An antibody Fv against a bacterial molybdopterin synthase sulfur carrier subunit

The binder covers a surface of the bacterial molybdopterin synthase sulfur carrier subunit made of several strands, their neighbouring loops and helices, and the C-terminal tail. Aromatic and aliphatic side chains lie there among charges of both signs. All structures and effects described here come from computation, and none has been checked by experiment.

Target: MTVKVNISYFAWLRERAGVETEQFETSAQTPAQLWTELDARHDFNTERRHLKVAVNDAFSSWDASLADGDRIVFIPPVSGG

Starting design: VH: QVQLVQSGAEVKKPGSSVKVSCKASGGSIRDDLISWVRQAPGQGLEWMGWILPVIRLRNYAQKFQGRVIITADESSNTAYMELNSLKSEDTAVYYCAKALLEYDDSTGNIYFGGLDIWGQGTMVTVSS VL: DIVLTQTPLSLPVSLGDQASISCRSSQSLTDGPWPPEYHWYLQKPGQSPKLLIYKVSNRASGVPDRFSGSGSGTDFTLKISRVEAEDLGVYFCSQDDDLLPTTFGAGTKLELK

Predicted structure:
């Protein structure tokens, strides 16, 4: 079973993906599975342990259940020193 | 540059709700992190939550989870904090504040610092 | 939950004195992808808090160079080399991650002897 999700990219992930947002059809059931697919698609070359994920405007666990129409944001580390 | 102007003082009964507004001027709130901090009389500062409108992200302090709703209206350039099920211990001055934002053009990184710009505060009194 | 412990809670001074305020975090937040950041604020009577120092040691815009911040690990210090009347008020330290503000110290009241 696939779902359509709306993905937003932030900071350097946006630059690497080349788009600010995309609608994406996926069989992933969790943000963790979705990240694996998107990392392969966009060659982010970043493990999810280095990111935070938000689902529907709030931080989420990587093991949450994705639903059709979910809005998902991947948030990379912002280093400042 | 950016200024934050909050709505006026309110007197509320226990069990009711309050919605405080925070209107920005001198720039759009879309790219700002707007934080809400309260201070009970004679007490210290207590963080409640924040919103980052550009990616539609909200985060609430555990203590307020389920009672606080923070929103932003980009068209009116205004952030809002709504606190429900008010109790007498919710009597406080409520501040909105904008985080210091630094952008590094060479790396594409965004750095958020401390709360740089503060509203004037809104006194909310909860009494029967 | 992180606790920031400020010492002292009250600091009586004479104008011209050097003042030092300490902030200690109950733990370092190094487990996440984002390092913790530490800031200092001054709240004068009847006013909103004002950012003085961000990211341990950086002075905010308009803050005189008599204010300095330092520290590492869990121990952070704000120093005022020569206290002026406009410096009186309550000083708060804070700790946050990028995008994840967490806590404030209880405050240190800087007041005249």
């Amino acid at each position: 079973m696939t779902v359509k999700v709306n993905i937003s990219y932030f900071a350097w992930l946006r630059e690497r993906a080349g788009v600010e947002t995309e609608q994406f059809e996926t069989s992933a059931q969790t943000p963790a599975q979705l990240w694996t697919e998107l990392d392969a698609r966009h060659d982010f070359n970043t493990e999810r342990r280095h990111l935070k994920v938000a689902v529907n405007d709030a931080f989420s666990s990587w093991d949450a259940s994705l639903a059709d129409g979910d809005r998902i944001v991947f948030i990379p580390p912002v280093s400042g020193g | 540059q950016v200024q934050l102007v909050q709505s006026g003082a309110e007197v509320k009964k226990p069990g009711s709700s309050v919605k405080v507004s925070c209107k920005a001027s001198g720039g759009s709130i879309r790219d700002d992190l707007i934080s809400w901090v309260r201070q009970a009389p004679g007490q210290g500062l207590e963080w409640m939550g924040w919103i980052l409108p550009v990616i539609r992200l909200r985060n609430y302090a555990q203590k307020f989870q389920g009672r606080v709703i923070i929103t932003a209206d980009e068209s009116s350039n205004t952030a809002y904090m709504e606190l429900n099920s008010l109790k007498s211990e919710d009597t406080a001055v409520y501040y909105c504040a904008k985080a210091l934002l630094e952008y590094d053009d060479s790396t594409g990184n965004i750095y958020f610092g401390g709360l740089d710009i503060w509203g004037q505060g809104t006194m909310v009194t909860v009494s029967s | 939950d992180i606790v920031l412990t400020q010492t002292p809670l009250s600091l009586p001074v004479s104008l011209g004195d050097q003042a030092s305020i300490s902030c200690r975090s109950s733990q370092s937040l190094t487990d996440g992808p984002w390092p913790p950041e530490y800031h200092w604020y001054l709240q004068k009577p009847g006013q909103s808090p004002k950012l003085l120092i961000y990211k341990v040691s950086n002075r905010a815009s308009g803050v005189p160079d008599r204010f300095s911040g330092s520290g590492s690990g869990t121990d952070f210090t704000l120093k005022i080399s020569r206290v002026e009347a406009e410096d009186l008020g309550v000083y708060f330290c804070s700790q946050d991650d990028d995008l994840l503000p967490t806590t404030f110290g209880a405050g240190t009241k800087l007041e005249l002897k």

Numbering is sequential along each chain. Binder residues are marked VH or VL, and each mutant is built on the current lead and compared with it.

We begin with the starting design and change VH valine 54 to aspartate. The valine, in CDR-H2, packs against target Phe10. The mutation is predicted to improve binding, and this mutant becomes the current lead. The aspartate forms a salt bridge with target Arg14, which probably repays the lost hydrophobic contact.

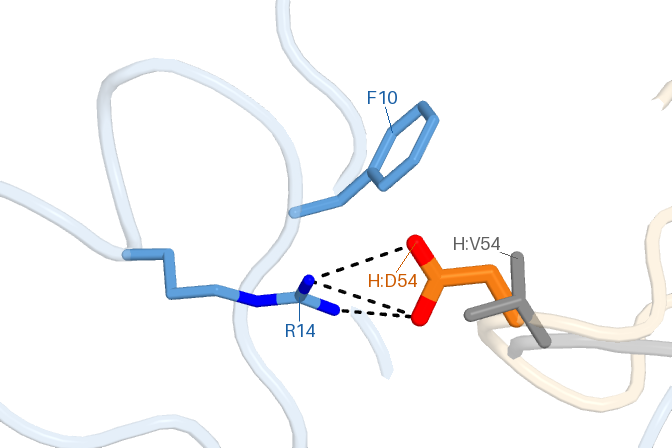
VH valine 54 to aspartate beside target Phe10 and Arg14, with the old side chain gray, the new one orange and target residues blue. Only one of the repeated predictions is pictured each time, with dashes for its possible hydrogen bonds; some don't hold up in repeat predictions, and the text doesn't count them.

Next comes VH aspartate 54 to asparagine, at the residue paired with target Arg14. Binding is predicted to be greatly impaired, so the aspartate stays. Asparagine only grazes target Phe10, Arg14 and Glu20. Since the two side chains are nearly the same shape, the missing negative charge is the likely cause.

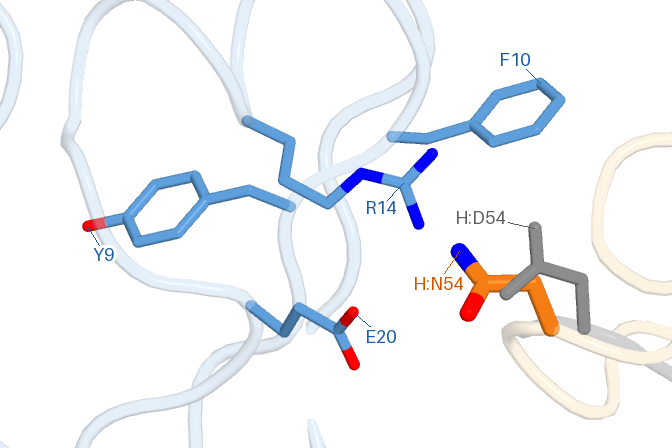
VH aspartate 54 to asparagine, with target Tyr9, Phe10, Arg14 and Glu20.

Further along CDR-H2, we change VH arginine 56 to proline. The arginine makes a salt bridge with target Asp57 and lies against target Arg71 despite their like charges. This is predicted to impair binding severely and is dropped. No reliable bound arrangement emerges. Proline removes the charge and restricts the backbone, which may distort the loop.

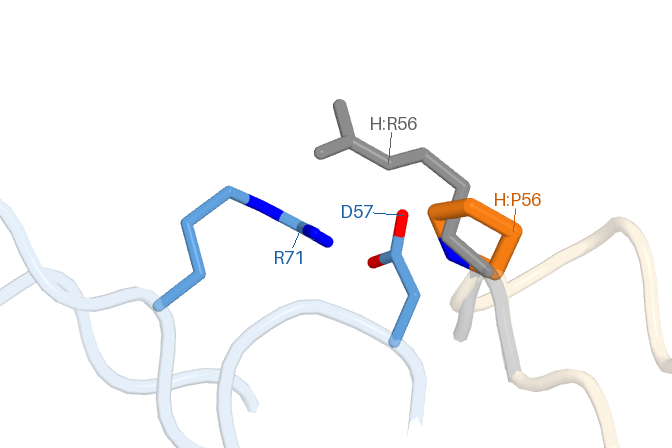
VH arginine 56 to proline, with target Asp57 and Arg71.

VH aspartate 54 to isoleucine puts a hydrocarbon side chain in place of the partner of target Arg14. The mutant is predicted to impair binding and is set aside. Isoleucine rests on target Phe10, as valine did, but this packing appears to be worth less than the salt bridge.

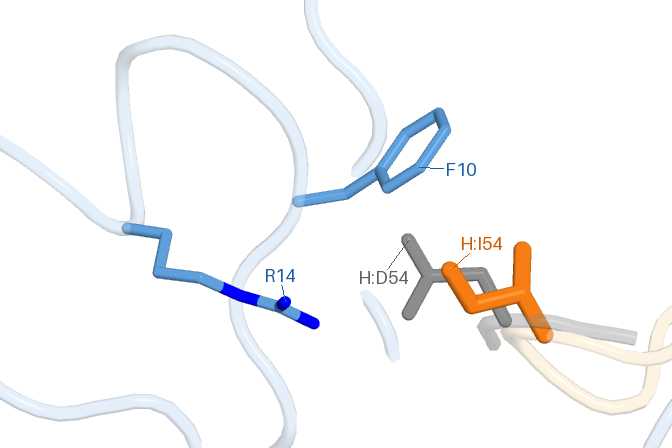
VH aspartate 54 to isoleucine, with target Phe10 and Arg14.

In CDR-H3 we try VH tyrosine 111 to valine, where the ring packs on target Ser79 in the tail. Predicted binding is essentially unchanged, and the lead keeps its tyrosine. Valine just brushes target Val78 and Gly80, while VL Leu99 gains target Phe59 and VL Trp34 loses target Pro76. The ring seems dispensable at this stage.

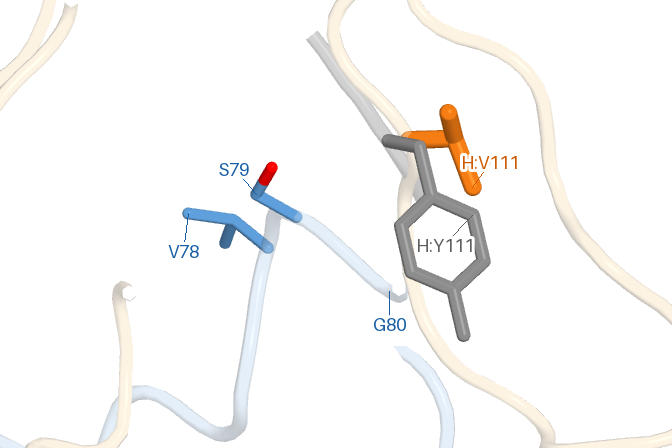
VH tyrosine 111 to valine, with target Val78, Ser79 and Gly80.

Another mutant changes VH arginine 56 to histidine, at the side chain touching target Asp57 and Arg71. It is predicted to impair binding, and we retain arginine. Histidine packs on Arg71 and hydrogen bonds to it through its own backbone, but the Asp57 salt bridge is gone, as is the contact between VL Trp34 and target Pro76. Attraction to Asp57 apparently outweighs repulsion from Arg71.

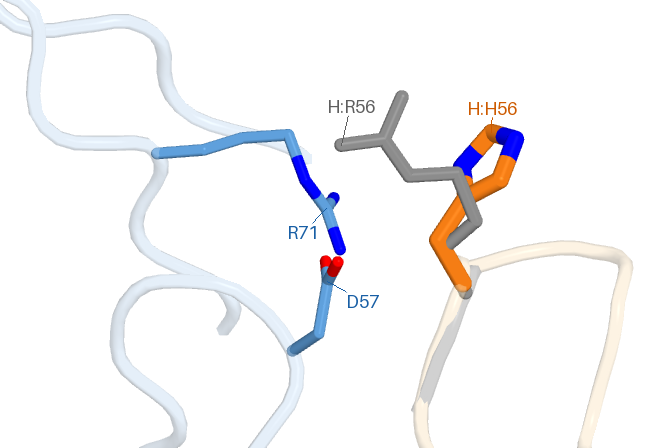
VH arginine 56 to histidine, with target Asp57 and Arg71.

In CDR-L3, VL leucine 100 to glutamine alters a residue with no persistent target contact. The prediction shows no real change in binding, and leucine remains. Glutamine finds no steady partner either, which may explain the indifference.

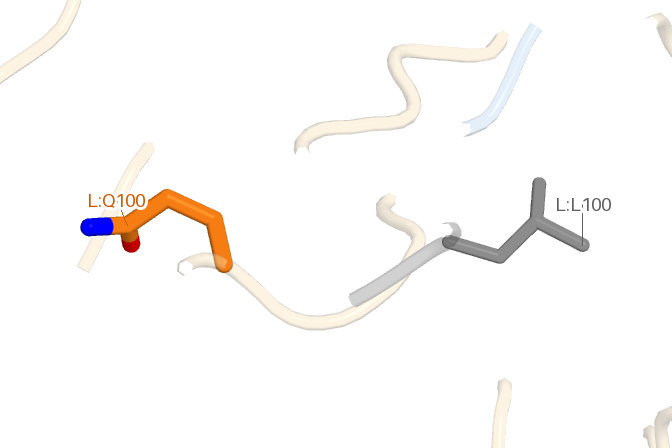
VL leucine 100 to glutamine, with the old binder overlaid on the new pose and no target residue near enough to draw.

Nearby we change VL aspartate 97 to asparagine, again at a residue without lasting target contact. This mutation is predicted to improve binding and joins the lead. The asparagine also stays clear of the target. Elsewhere, VH Asp54, Asn109 and Tyr111 gain packing on target Phe10, Trp12 and Gly80 respectively, while VL Pro33 leaves target Lys52. The benefit may be indirect, and the contacts do not reveal its cause.

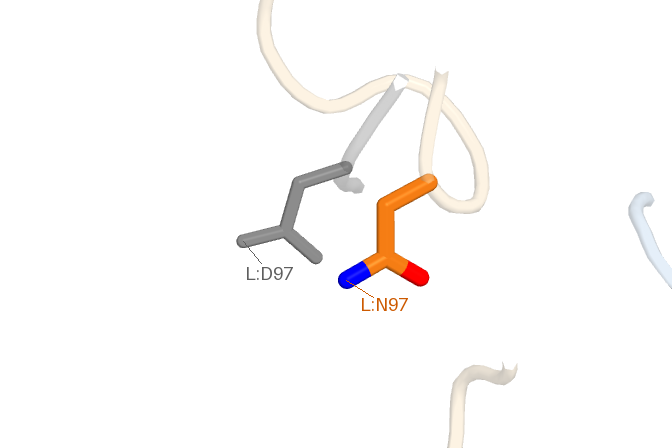
VL aspartate 97 to asparagine, with no target residue near enough to draw.

We return to CDR-H2 with VH aspartate 54 to serine. The aspartate now packs on target Phe10 as well as pairing with target Arg14. Serine is predicted to impair binding sharply and is not kept. It hardly reaches either residue, and packing on target Ile75, Trp12 and Gly80 is lost elsewhere. VH Asp31 picks up a salt bridge to Arg14, but that seems a poor substitute.

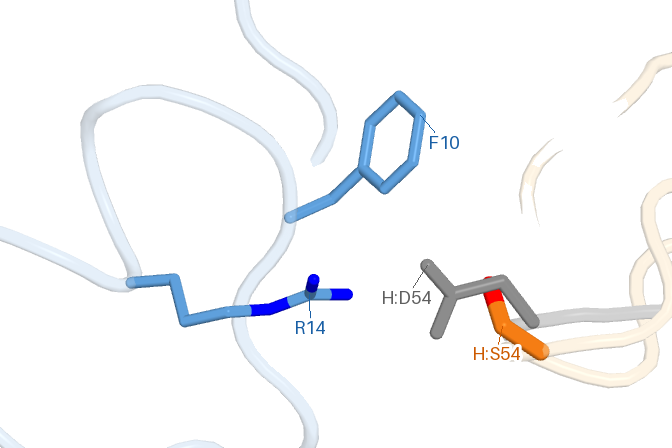
VH aspartate 54 to serine, with target Phe10 and Arg14.

VL aspartate 98 to glycine removes a CDR-L3 side chain. In the current lead, the aspartate forms a salt bridge with target Lys52, packs along target Pro77 to Ser79, and hydrogen bonds to Lys52, Val78 and Ser79. The change is predicted to improve binding and is carried forward. Glycine only skims Val78 and Ser79, but CDR-L1 resettles: VL Asp31 takes over the Lys52 salt bridge, VL Pro33 reaches Pro77, and VL Trp34 trades packing on target His50 and Leu51 for a hydrogen bond to the His50 backbone. The aspartate's many contacts may have come at the expense of a better fit for its neighbours.

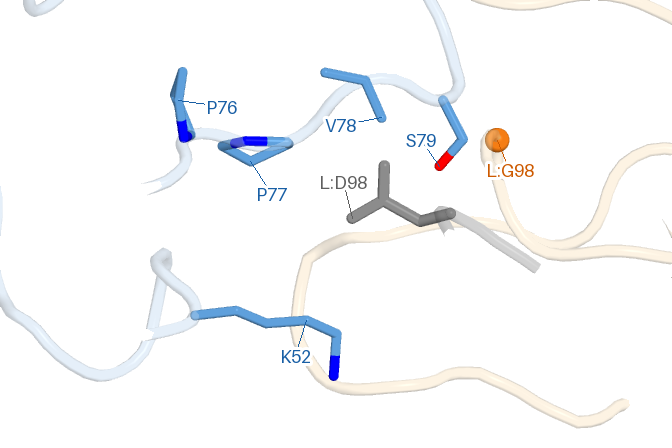
VL aspartate 98 to glycine, with target Lys52 and Pro76 to Ser79.

In CDR-H3, VH isoleucine 110 to leucine moves the branch point of a side chain packed on target Ala11. A large impairment of binding is predicted, so isoleucine stays. Leucine lies on target Phe10 instead. VH Gly108 loses its backbone hydrogen bond to target Trp12, VH Asn109 its packing on Trp12, and VH Tyr111 its contact with target Gly81. Isoleucine's shape probably helps seat the whole loop.

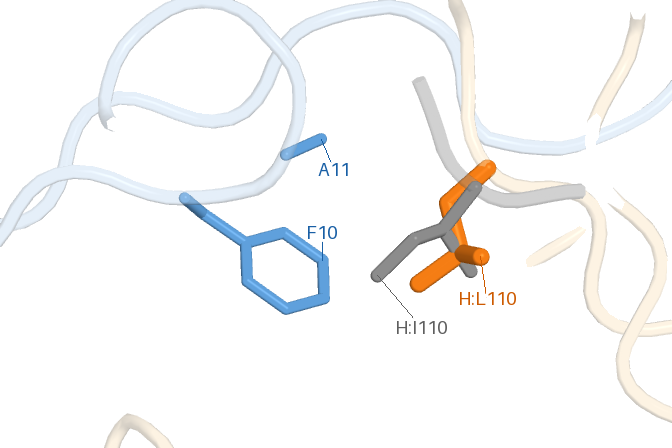
VH isoleucine 110 to leucine, with target Phe10 and Ala11.

We then test VH arginine 58 to methionine. This CDR-H2 arginine holds target Asp57 by a salt bridge and a hydrogen bond between backbones. The mutation is predicted to impair binding strongly, and the lead is unchanged. Methionine keeps the backbone bond and packs on Asp57, but cannot pair with its charge, the likely source of the penalty. CDR-H3 also loses contacts with target Trp12, Pro77 and Gly81.

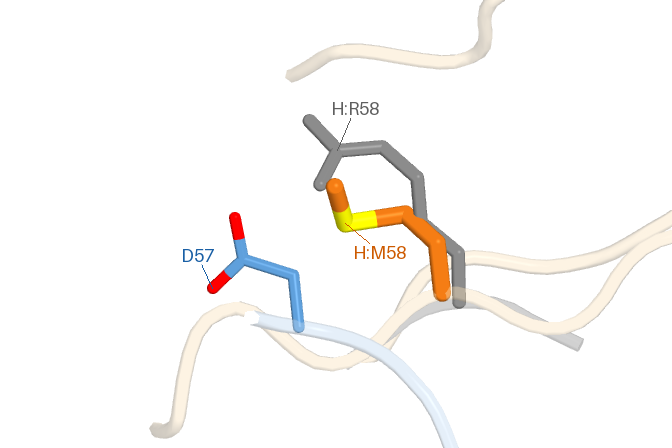
VH arginine 58 to methionine, with target Asp57.

The next mutant combines VH leucine 52 to arginine, VH arginine 56 to leucine and VL proline 33 to asparagine. The old residues touch, respectively, target Phe10, target Asp57 and Arg71, and target His50 and Pro77. Together the mutations are predicted to impair binding greatly, and none is adopted. The complex has no dependable modelled arrangement. Placing a charge against Phe10 and removing a partner of Asp57 are plausible costs, but the effects cannot be separated.

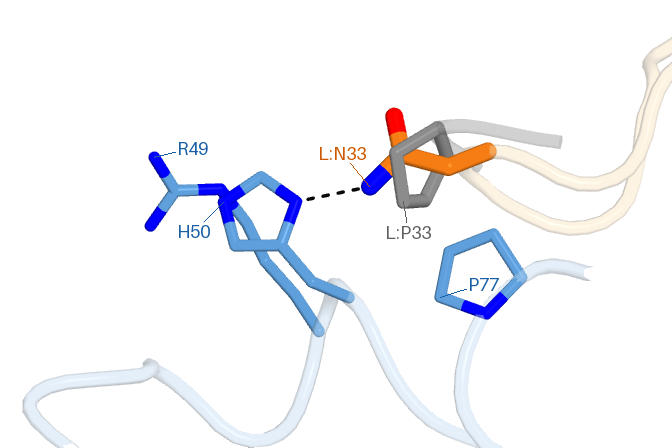
VL proline 33 to asparagine, with target Arg49, His50 and Pro77.

On its own, VL proline 33 to threonine changes the CDR-L1 residue lying on target His50 and Pro77. Binding is predicted to stay about level, and proline is retained. Threonine keeps only the His50 contact, while VL Leu100 gains target Lys52. The proline ring does not appear essential.

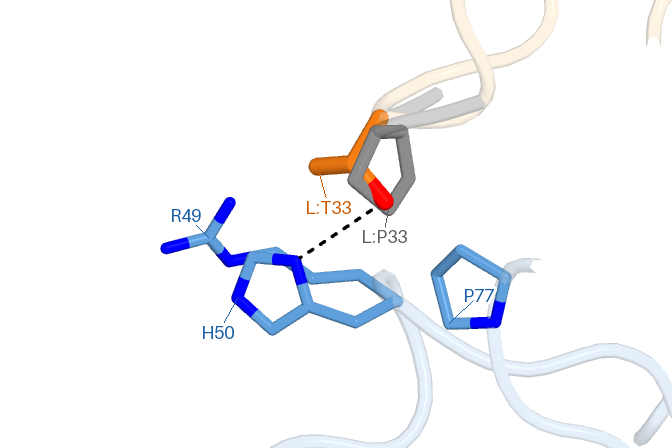
VL proline 33 to threonine, with target Arg49, His50 and Pro77.

VH asparagine 59 to valine replaces a polar side chain packed against target Phe59. It is predicted to impair binding heavily and is discarded. Valine still touches Phe59, yet CDR-H3 loses contacts with target Trp12, Pro77 and Val78. The local packing does not explain this, though a branched side chain might shift how the binder sits.

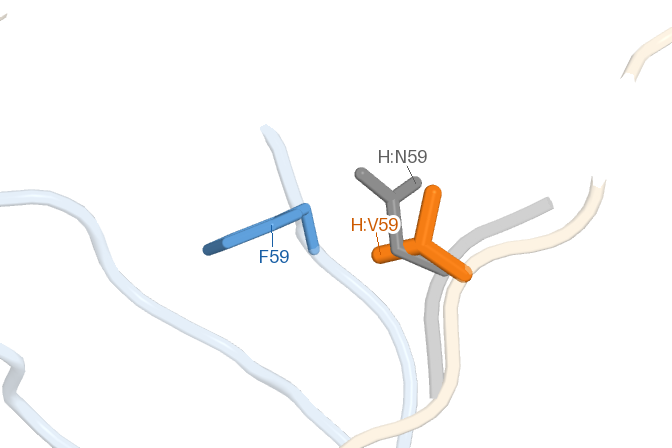
VH asparagine 59 to valine, with target Phe59.

With VH aspartate 54 to glutamate, we lengthen the acid that contacts target Phe10 and Arg14. Predicted binding is greatly impaired, so aspartate remains. Glutamate preserves both contacts, but VH Asn109 loses target Trp12 and Pro77, and VH Phe112 loses its backbone hydrogen bond to target Val78. Charge alone seems insufficient, perhaps because the extra methylene displaces the binder enough to loosen CDR-H3.

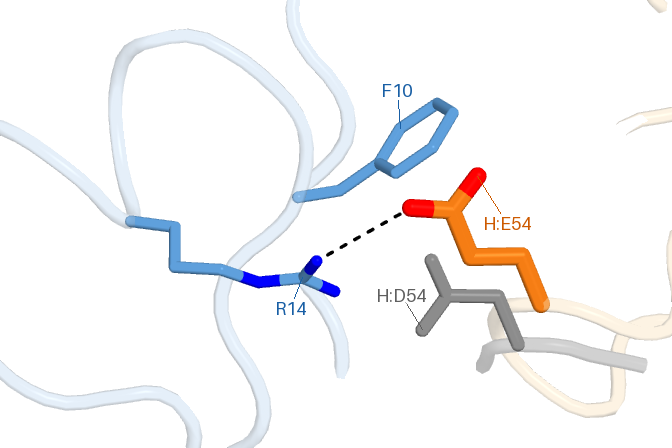
VH aspartate 54 to glutamate, with target Phe10 and Arg14.

Another mutant combines VL proline 35 to alanine, VL glycine 98 to glutamate and VL proline 101 to glutamate. VL Pro35 packs on target Ser79 and Gly80 and hydrogen bonds to Ser79 through its backbone. VL Gly98 skims target Val78 and Ser79, and VL Pro101 has no stable contact. The combination is predicted to improve binding and becomes the current lead. VL Ala35 makes a backbone hydrogen bond with the Gly80 backbone, VL Glu98 packs on target Lys52 without a salt bridge, and VL Glu101 stays off the target. VL Trp34, Leu99 and Leu100 gain target Leu51, Lys52 and Val78 respectively, while the VL Asp31 salt bridge and contacts from VL Pro33 to target His50 and VL Asn97 to Ser79 disappear. The light-chain loops may fit better overall, but no single mutation can be credited.

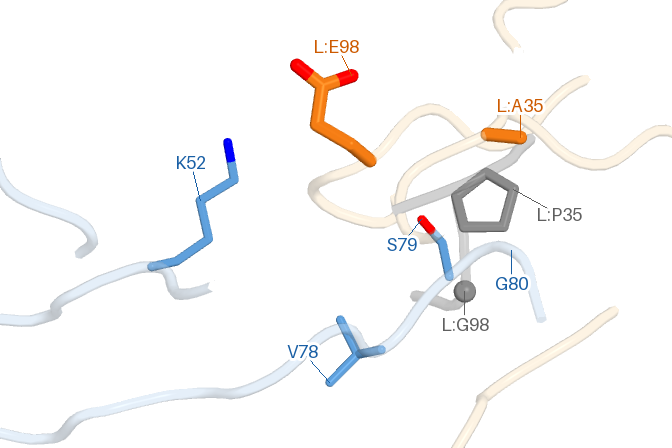
VL proline 35 to alanine and VL glycine 98 to glutamate, with target Lys52, Val78, Ser79 and Gly80.

This mutant is the best design overall and is predicted to bind far better than the start, with a confidently modelled interface. It differs from the start at VH Asp54 and at VL Ala35, Asn97, Glu98 and Glu101.

Final design: VH: QVQLVQSGAEVKKPGSSVKVSCKASGGSIRDDLISWVRQAPGQGLEWMGWILPDIRLRNYAQKFQGRVIITADESSNTAYMELNSLKSEDTAVYYCAKALLEYDDSTGNIYFGGLDIWGQGTMVTVSS VL: DIVLTQTPLSLPVSLGDQASISCRSSQSLTDGPWAPEYHWYLQKPGQSPKLLIYKVSNRASGVPDRFSGSGSGTDFTLKISRVEAEDLGVYFCSQDNELLETTFGAGTKLELK

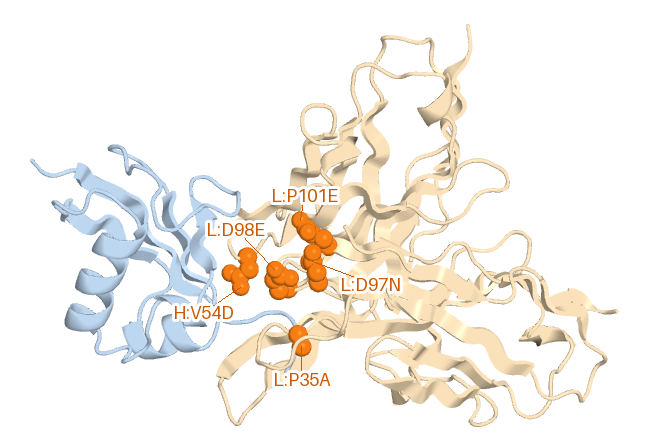
The final complex, with the target pale blue, the binder pale orange and side chains that differ from the start as orange spheres.

The predictions favor a CDR-H2 that matches the target's charges: a short acid at VH 54 for target Arg14, and arginines at VH 56 and 58 for target Asp57. They also favor asparagine over valine at VH 59 and isoleucine over leucine at VH 110. Around these, hydrophobic VH Leu52, Ile55 and Phe112 cover target Phe10, VH Trp50 and Leu57 cover target Phe59, and VL Trp34 lies on target Lys52 and Pro76, although none of these was varied alone.

Along the target's tail, the favored design uses packing and backbone hydrogen bonds, with asparagine at VL 97 and the combined changes at VL 35, 98 and 101. VH 111, VL 33 and VL 100 each tolerated the single substitution tried alone there. The changes to avoid, by these predictions, are neutralizing or lengthening VH Asp54, removing either arginine near target Asp57, and making seemingly mild swaps that loosen CDR-H3 from target Trp12 and the tail.